# A nanobody against an Aeribacillus LHH domain-containing protein

Target, the LHH domain-containing protein: MIGKTGDEVDGKGTGKFSKYDVGLYKEIKGVPRLDAHHVGQKAIMKKFIRNYDPNNAPAILIPKAGHTRKGPRGIVLRSSKGIESVRQLLARDIMELRRVYPDIPNSQLRKLIELNKQLYPEMRRR

Starting nanobody: QVQLVESGGGLVQAGGSLRLSCAASGSISRFIRLGWYRQAPGKQRELVAAILVFDILKYADSVKGRFTLSRDNAKNTVYLQMNSLKPEDTAVYYCNVYSGVDYWGQGTQVTVSS

Backbone model:
């Protein structure tokens, strides 16, 4: 547990992010050759989350599709068919990430799930 | 509801130091992002330093190497150590925490005289 009681943590201001880092979109975007990819997908999240703010939404840094992915197997799945909840959307988007980027560490996928659960109460029901 | 109280601002000569404190009314370990923003007259509020998700530290380029962000979970307090202050650092400094909703302190004035 990182919540160290009584500890002071002096920061190191690197500001650098790399492939598969997870964070809020506005905090991790803008790294050359990487896209900050929303998880869940923002167009569908807007349908389920009141006052959804895509700038403060969970995202992961992935290689740009034009450099590593081609054709219909890319990560950008836009259909909302069959998605009736944010939990279903999150599960779909995590499976898509694993399919397209099989080398994503499980720890980073867990961070995406936990961050969505922390931000959106709708994820904790059902 | 979270209340944030900033302290430690004031008037200081260029080259001097100040340490800002932000005391929170609850456990700071629950927040996804916490840190400091500042706003100079006629300017937009800008990020100074933050502990981001997963304890990643970020500093504005203009303060890197001069300011140090830290926290004390037992005291529910976030600190900003500000060294080698410049007149350009003059602003109202705001503590901010985020947990799905942004909470802001009322701000503390920092004035750096030349």
């Amino acid at each position: 547990m990182i919540g160290k009681t009584g500890d002071e943590v002096d920061g190191k201001g690197t500001g650098k992010f790399s492939k598969y880092d997870v964070g809020l979109y506005k905090e991790i975007k803008g790294v050359p050759r990487l896209d900050a990819h929303h998880v869940g997908q923002k167009a569908i999240m807007k349908k389920f989350i009141r006052n959804y703010d895509p700038n403060n939404a969970p995202a992961i840094l992935i290689p740009k599709a034009g450099h590593t992915r081609k054709g219909p197997r890319g990560i950008v799945l836009r259909s909302s068919k069959g998605i009736e909840s944010v939990r279903q959307l999150l599960a779909r988007d995590i499976m898509e990430l694993r399919r397209v980027y099989p080398d994503i560490p499980n720890s980073q996928l867990r961070k995406l799930i936990e961050l969505n659960k922390q931000l959106y109460p709708e994820m904790r029901r059902r | 509801q979270v209340q944030l109280v900033e302290s430690g601002g004031g008037l200081v000569q260029a080259g001097g130091s100040l340490r800002l404190s932000c005391a929170a009314s609850g456990s700071i370990s629950r927040f996804i992002r916490l840190g400091w923003y500042r706003q100079a007259p006629g300017k937009q509020r800008e990020l100074v330093a933050a502990i981001l998700v997963f304890d990643i530290l970020k500093y504005a380029d203009s303060v890197k190497g001069r300011f140090t962000l830290s926290r004390d979970n037992a005291k529910n307090t976030v600190y900003l150590q500000m060294n080698s202050l410049k007149p350009e650092d003059t602003a109202v400094y705001y503590c901010n925490v985020y947990s799905g909703v942004d909470y802001w302190g009322q701000g503390t004035q920092v004035t750096v005289s030349s």

The site spans target helices (E27, K111, L115, Q118, L119), a strand (V22 to L24) and loops (including G11 to G15, F17 and N56). Numbering runs sequentially along each chain, without an antibody scheme. All structures and binding outcomes here are computed from models of the complex, not measured. Each mutant is built from and compared with the best design so far, called the reference.

## Across the three CDRs

Problem: Binder L52 and L57 (CDR2) rest against target E27 and G11, while S99 and G100 (CDR3) graze target Q118 and L119. What follows from L52K, L57N, S99K and G100R?

Solution: Predicted affinity falls sharply, and no reliable pose emerges. Three added positive charges and two lost leucines may disrupt packing, but their effects cannot be separated.

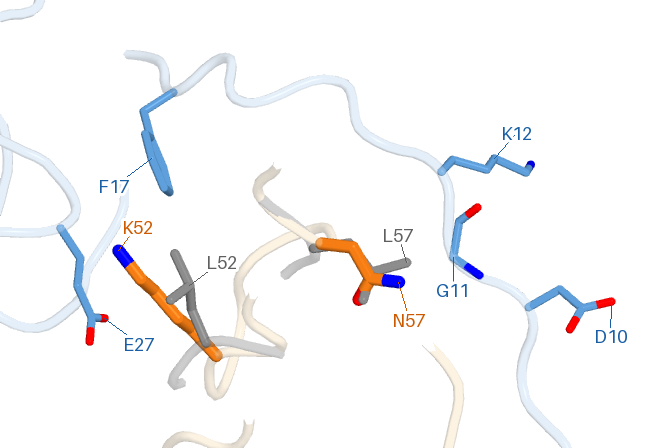
L57N and L52K overlaid near target G11, F17 and E27, with old side chains gray, new ones orange and target residues blue. Only one of the repeated predictions is pictured each time, with dashes for its possible hydrogen bonds; the text counts only contacts that most of the models share.

Problem: Binder R33 (CDR1) forms a salt bridge with target E27 and a hydrogen bond with target N56, which binder D102 grazes. How does R33G fare with L57Q, G100L and D102N?

Solution: The mutant is inferior by the score, with an uncertain pose. Glycine cannot replace arginine's polar contacts, one possible cause among four.

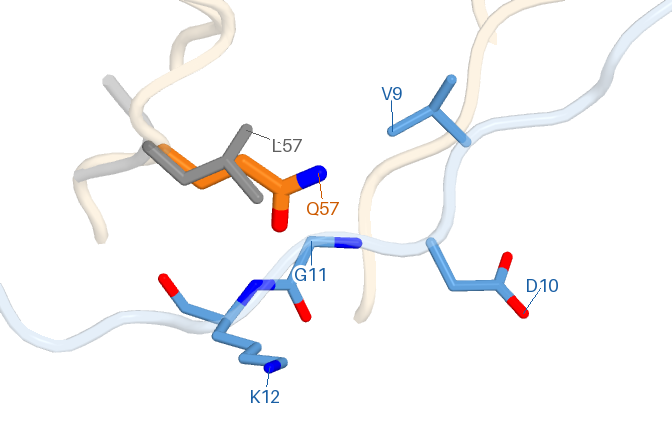
L57Q overlaid near target V9 to K12.

Problem: Binder I32 lies against target L24, L115, Q118 and L119; F54 against target V22 and K111; I56 against target F17; and Y98 against target L24, N56 and L119. What do I32V, F54L, I56S and Y98W do?

Solution: Predicted affinity is far lower, and the model cannot place the nanobody reliably. Shrinking three packing residues while enlarging another probably spoils the fit.

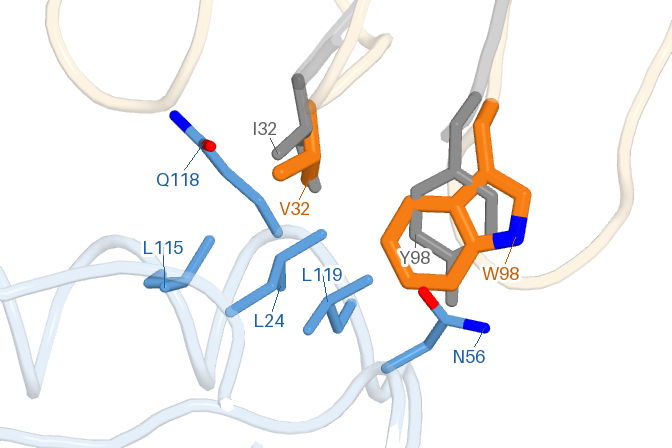
I32V and Y98W beside target L24, N56, L115, Q118 and L119.

Problem: Binder D55, in CDR2, has no steady target contact. What does D55V do?

Solution: It gives a poorer predicted binder with no dependable pose. The contacts offer no explanation, though aspartate may support a turn that β-branched valine suits poorly.

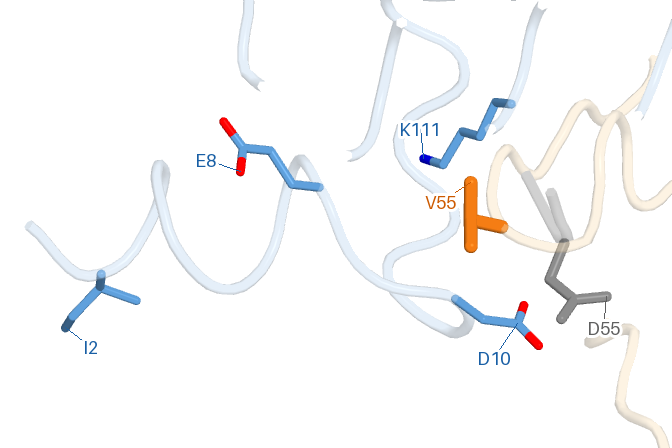
D55V near target I2, E8, D10 and K111.

## CDR1 and its neighbors

Problem: Binder I32 touches target L24, L115, Q118 and L119. What happens with I32L alone?

Solution: Predicted affinity rises, and this becomes the reference. L32 packs against only target Q118 and L119, while binder F54 gains target L115. Moving the side chain's branch may let the neighboring ring settle better.

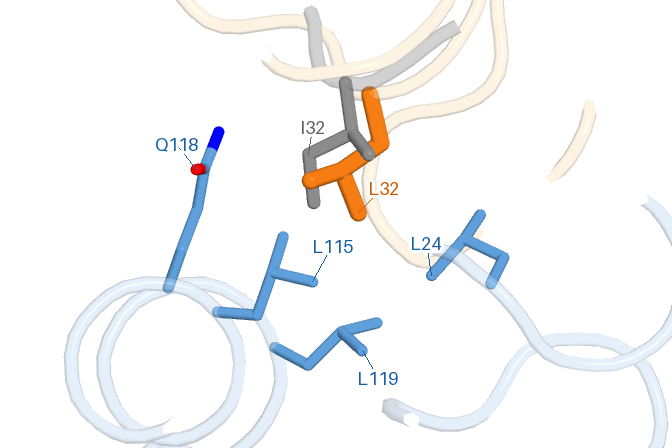
I32L among target L24, L115, Q118 and L119.

Problem: Binder R30 brushes target Q118. Does R30N matter?

Solution: Predicted affinity is about the same, so the reference stays. N30 also brushes Q118, and binder L57 gains a backbone hydrogen bond with target G15. This peripheral charge seems dispensable.

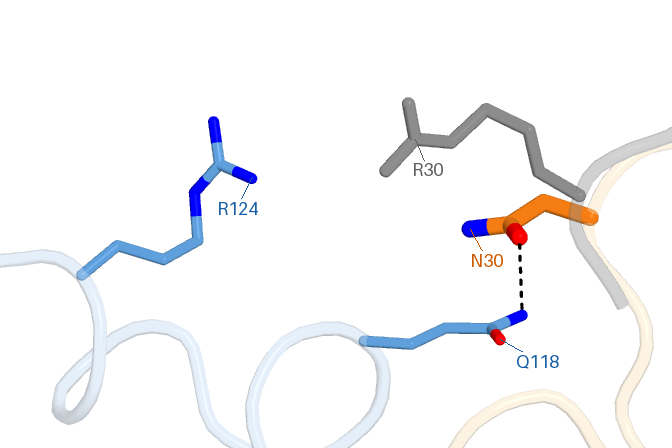
R30N near target Q118 and R124.

Problem: Binder L32 meets target Q118 and L119, L57 lines target V9 to G11 and bonds to T14's backbone, Y59 now lacks steady contact, and Y98 covers target L24, N56 and L119. What about L32I, L57E, Y59N and Y98R?

Solution: The mutant is inferior by the score and lacks a reliable pose. It reverses the earlier gain at 32 and puts charges at two packing positions; either could contribute.

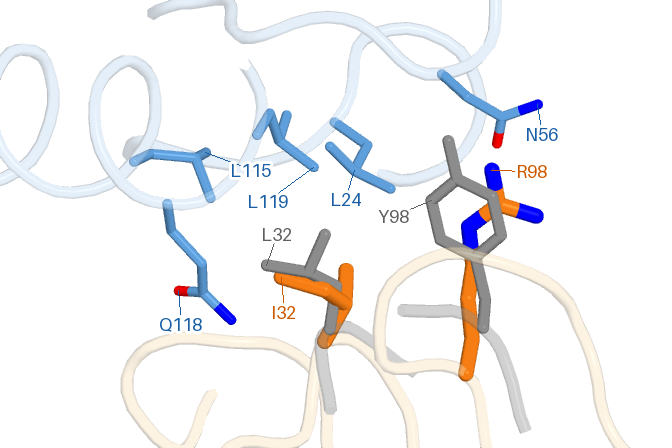
L32I and Y98R beside target L24, N56, L115, Q118 and L119.

Problem: Binder R33 pairs with target E27 and N56. How does R33F compare?

Solution: Predicted affinity is lower. The nanobody docks differently, with F33 against target M95 and R98. A ring offers neither charge nor hydrogen bonds, so the original pose probably loses an anchor.

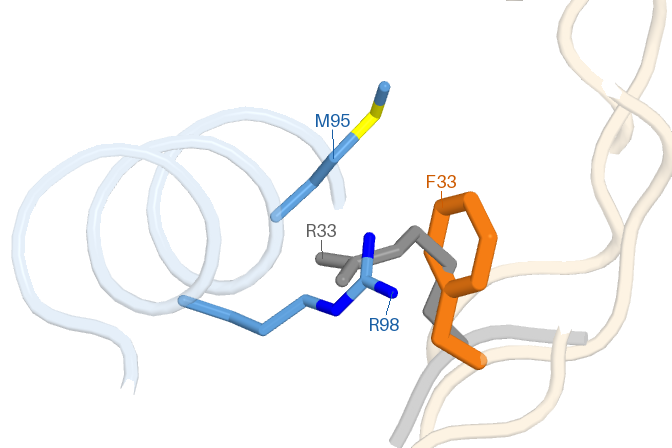
R33F overlaid near target M95 and R98.

Problem: Binder F31 only skims target Q118. What does F31Y change?

Solution: Predicted affinity holds level, and the reference is unchanged. Y31 makes no steady contact, though the backbone bond between binder L57 and target G15 appears again. The hydroxyl apparently finds no partner.

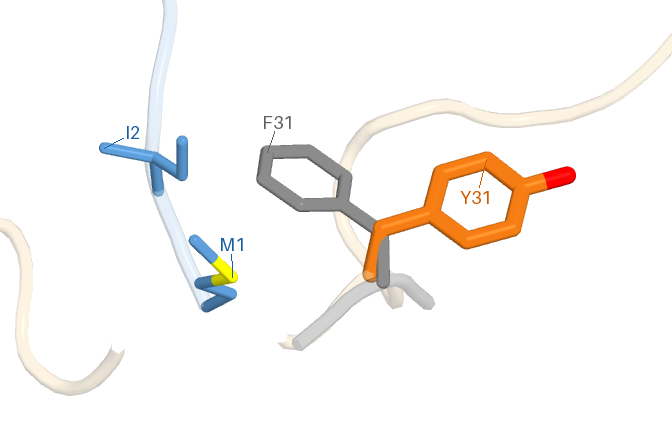
F31Y near target M1 and I2.

## CDR2 and the flanking loops

Problem: Binder R30 grazes target Q118, R33 and L52 meet target E27, and Y98 covers target L24, N56 and L119. What results from R30W, R33I, L52R and Y98N?

Solution: This is a much poorer predicted binder, with no trustworthy pose. Losing both the salt bridge and the ring at 98 is a plausible cause, and arginine at 52 evidently does not rescue the combination.

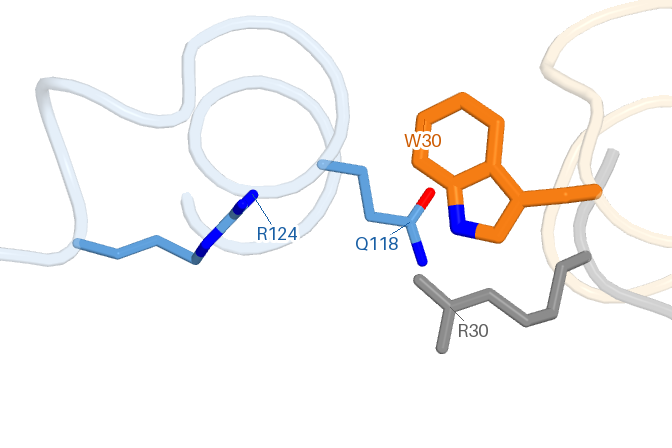
R30W near target Q118 and R124.

Problem: Binder F54 packs against target V22, K111 and L115, D55 skims target M1 to G3, K58 skims target E27, and Y98 sits by target L24. How do F54L, D55N, K58Y and Y98I fare?

Solution: Predicted affinity drops steeply, and the pose is unresolved. Two packing rings disappear together, so neither can be singled out.

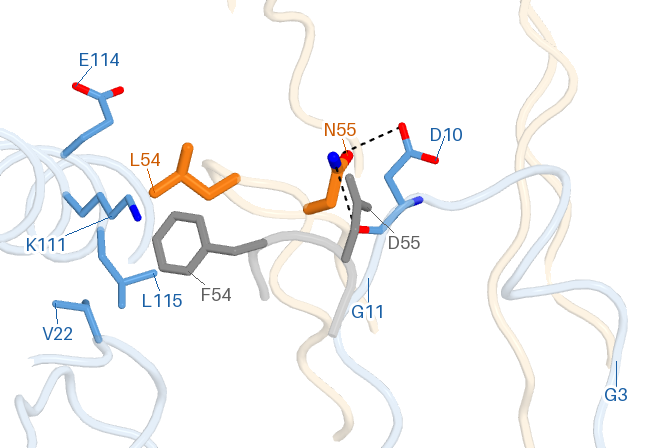
F54L and D55N near target G3, D10, V22, K111 and L115.

Problem: Binder R30 and F31 brush target Q118, I51 has no steady contact, and D55 skims the target's N-terminus. What do R30I, F31S, I51P and D55W do?

Solution: The mutant is inferior by the score. In a different pose, W55 packs against target L24, P51 grazes target K111, and I30 and S31 lack steady contacts. Proline and tryptophan may reshape CDR2.

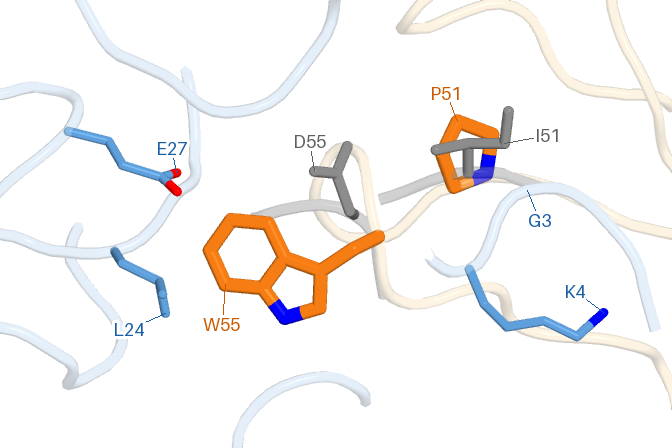
D55W and I51P overlaid near target G3, K4, L24 and E27.

Problem: Binder F54 contacts target V22, K111 and L115. What does F54L do by itself?

Solution: Predicted affinity is far lower, with no convincing pose. Leucine is hydrophobic too, so the ring's size and flat shape probably matter. This mutation could account for both earlier losses that included it.

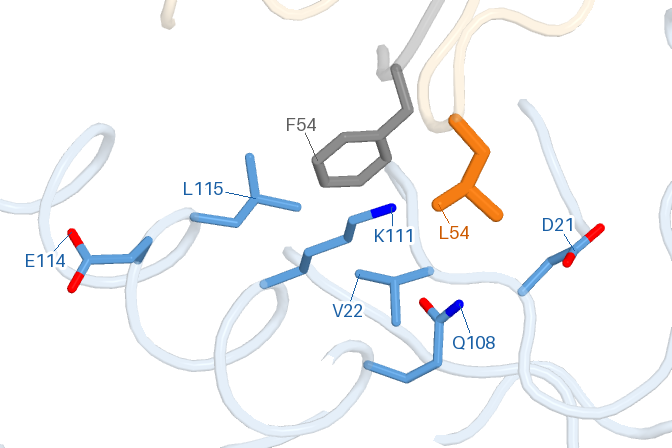
F54L beside target V22, K111, E114 and L115.

## Around the target's L24, E27 and N56

Problem: Binder F31 makes glancing contact with target Q118. What is the effect of F31L?

Solution: The mutant is superior by the score and becomes the reference. L31 has no steady contact, but binder R30 and Y98 gain hydrogen bonds to the backbones of target Q118 and N56. Binder L52 gains target F17, while L32 loses its packing with Q118. The benefit looks indirect, perhaps from CDR1 resettling around a smaller side chain.

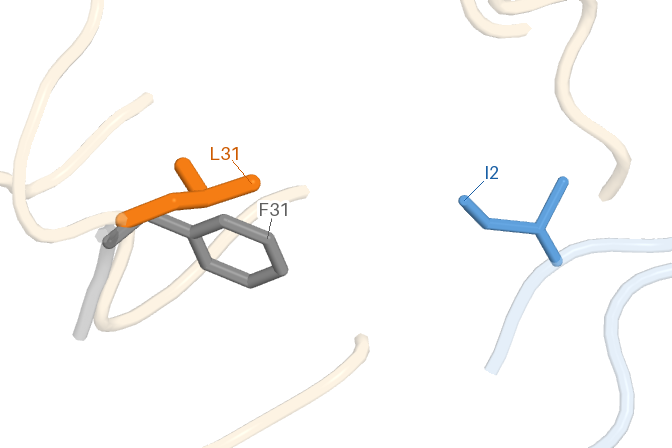
F31L near target I2.

Problem: Binder L31 and Y59 lack steady contacts, I56 touches target F17, and Y98 covers target L24, N56 and L119, also bonding to N56's backbone. What comes of L31M, I56V, Y59V and Y98F?

Solution: Predicted affinity is higher, and all four carry into the new reference. V56 and F98 keep their packing partners, while M31 and V59 have no steady ones. The hydrogen bonds from binder 98 and R30 are lost, so contacts do not explain the gain, and no single mutation can be credited.

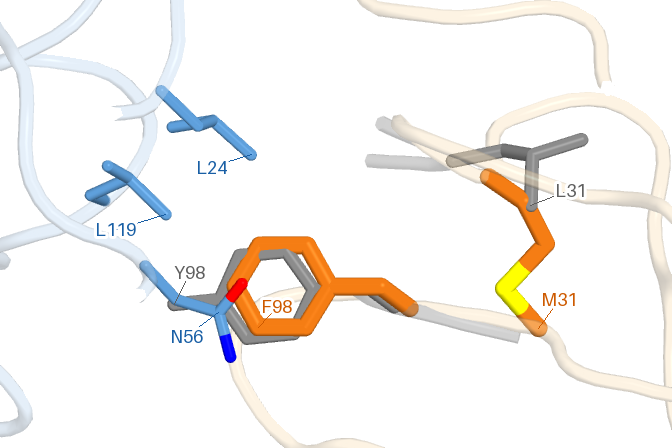
Y98F and L31M, with target L24, N56 and L119.

Problem: Binder R33 holds target E27 and N56, F54 and F98 pack against the target's hydrophobic residues, and K58 bonds to target G15's backbone. How do R33T, F54Y, K58L and F98I compare?

Solution: The mutant is far inferior by the score, without a reliable pose. Several anchors change at once, leaving tyrosine's own effect at 54 unknown.

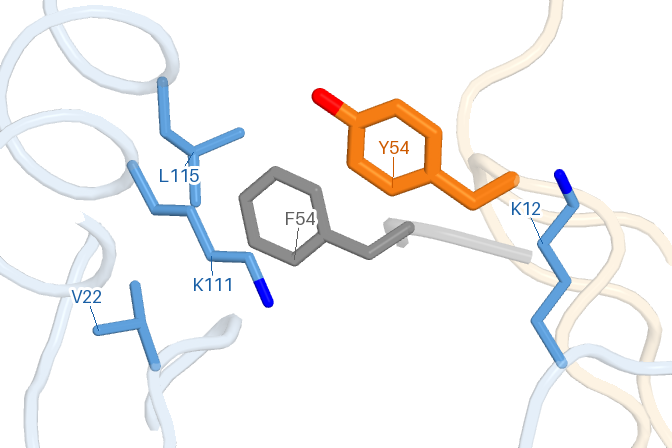
F54Y overlaid near target K12, V22, K111 and L115.

Problem: Binder L52 lies against target F17 and E27. What does L52I do?

Solution: Predicted affinity is essentially unchanged, and leucine stays. I52 keeps E27, but both it and binder V56 lose target F17, while binder K58 gains a hydrogen bond to E27's backbone. These changes may offset each other.

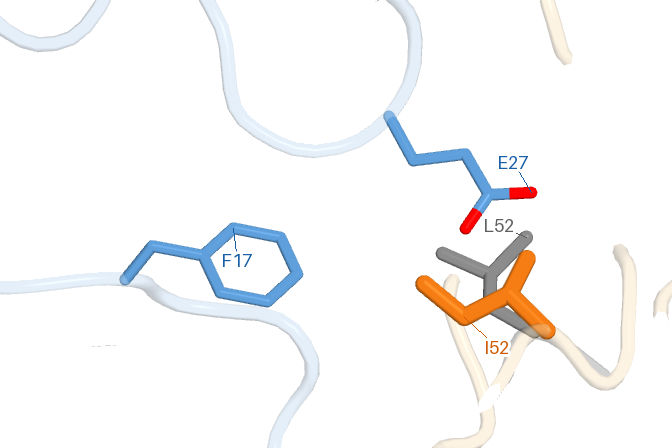
L52I beside target F17 and E27.

Problem: Binder F98 covers target L24, N56 and L119. What happens with F98Q?

Solution: Predicted affinity falls a long way. The pose changes, and Q98 has no steady contact. A flexible polar amide probably cannot cover the two leucines as a ring does.

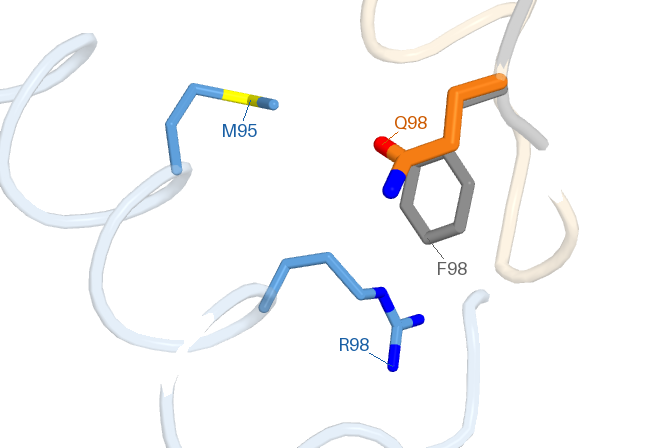
F98Q overlaid near target M95 and R98.

Problem: Binder R33 still engages target E27 and N56. How does R33Y fare?

Solution: It makes a much poorer predicted binder, with no dependable pose. Tyrosine can donate a hydrogen bond but cannot form the salt bridge, suggesting that charge matters here.

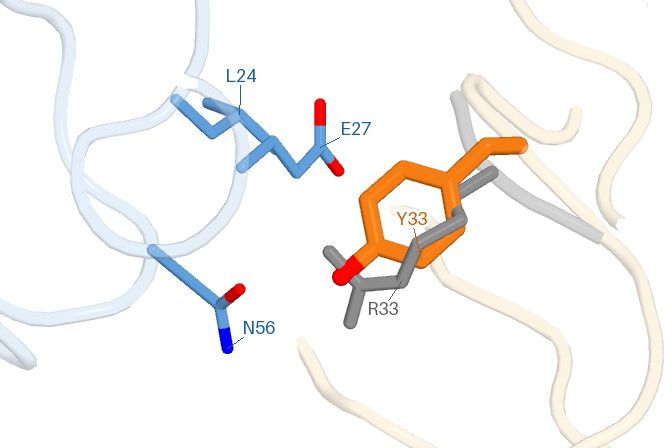
R33Y overlaid near target L24, E27 and N56.

## The whole interface

The best design carries F31M, I32L, I56V, Y59V and Y98F: QVQLVESGGGLVQAGGSLRLSCAASGSISRMLRLGWYRQAPGKQRELVAAILVFDVLKVADSVKGRFTLSRDNAKNTVYLQMNSLKPEDTAVYYCNVFSGVDYWGQGTQVTVSS

It is a far better predicted binder than the start, although its modelled interface is only moderately confident.

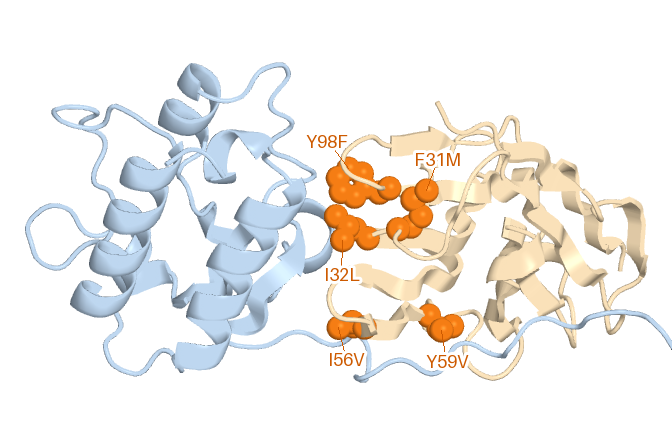
The final complex, with the target pale blue, the binder pale orange and side chains that differ from the start as orange spheres.

The predictions favor three binder anchors: arginine at 33 for target E27 and N56, phenylalanine at 54 for target V22, K111 and L115, and phenylalanine or tyrosine at 98 for target L24, N56 and L119. Around them, they favor leucine at 32 and a nonaromatic hydrophobic residue at 31.

In the model, aliphatic side chains at binder 52, 53 and 56 cover target F17, G23, L24 and E27. Backbone hydrogen bonds join binder D55, L57 and framework L69 and R71 to target K12, G15, V9 and D7, respectively.

The predictions argue against uncharged residues at 33, leucine at 54, valine at 55 and glutamine at 98, and against changing several anchors at once.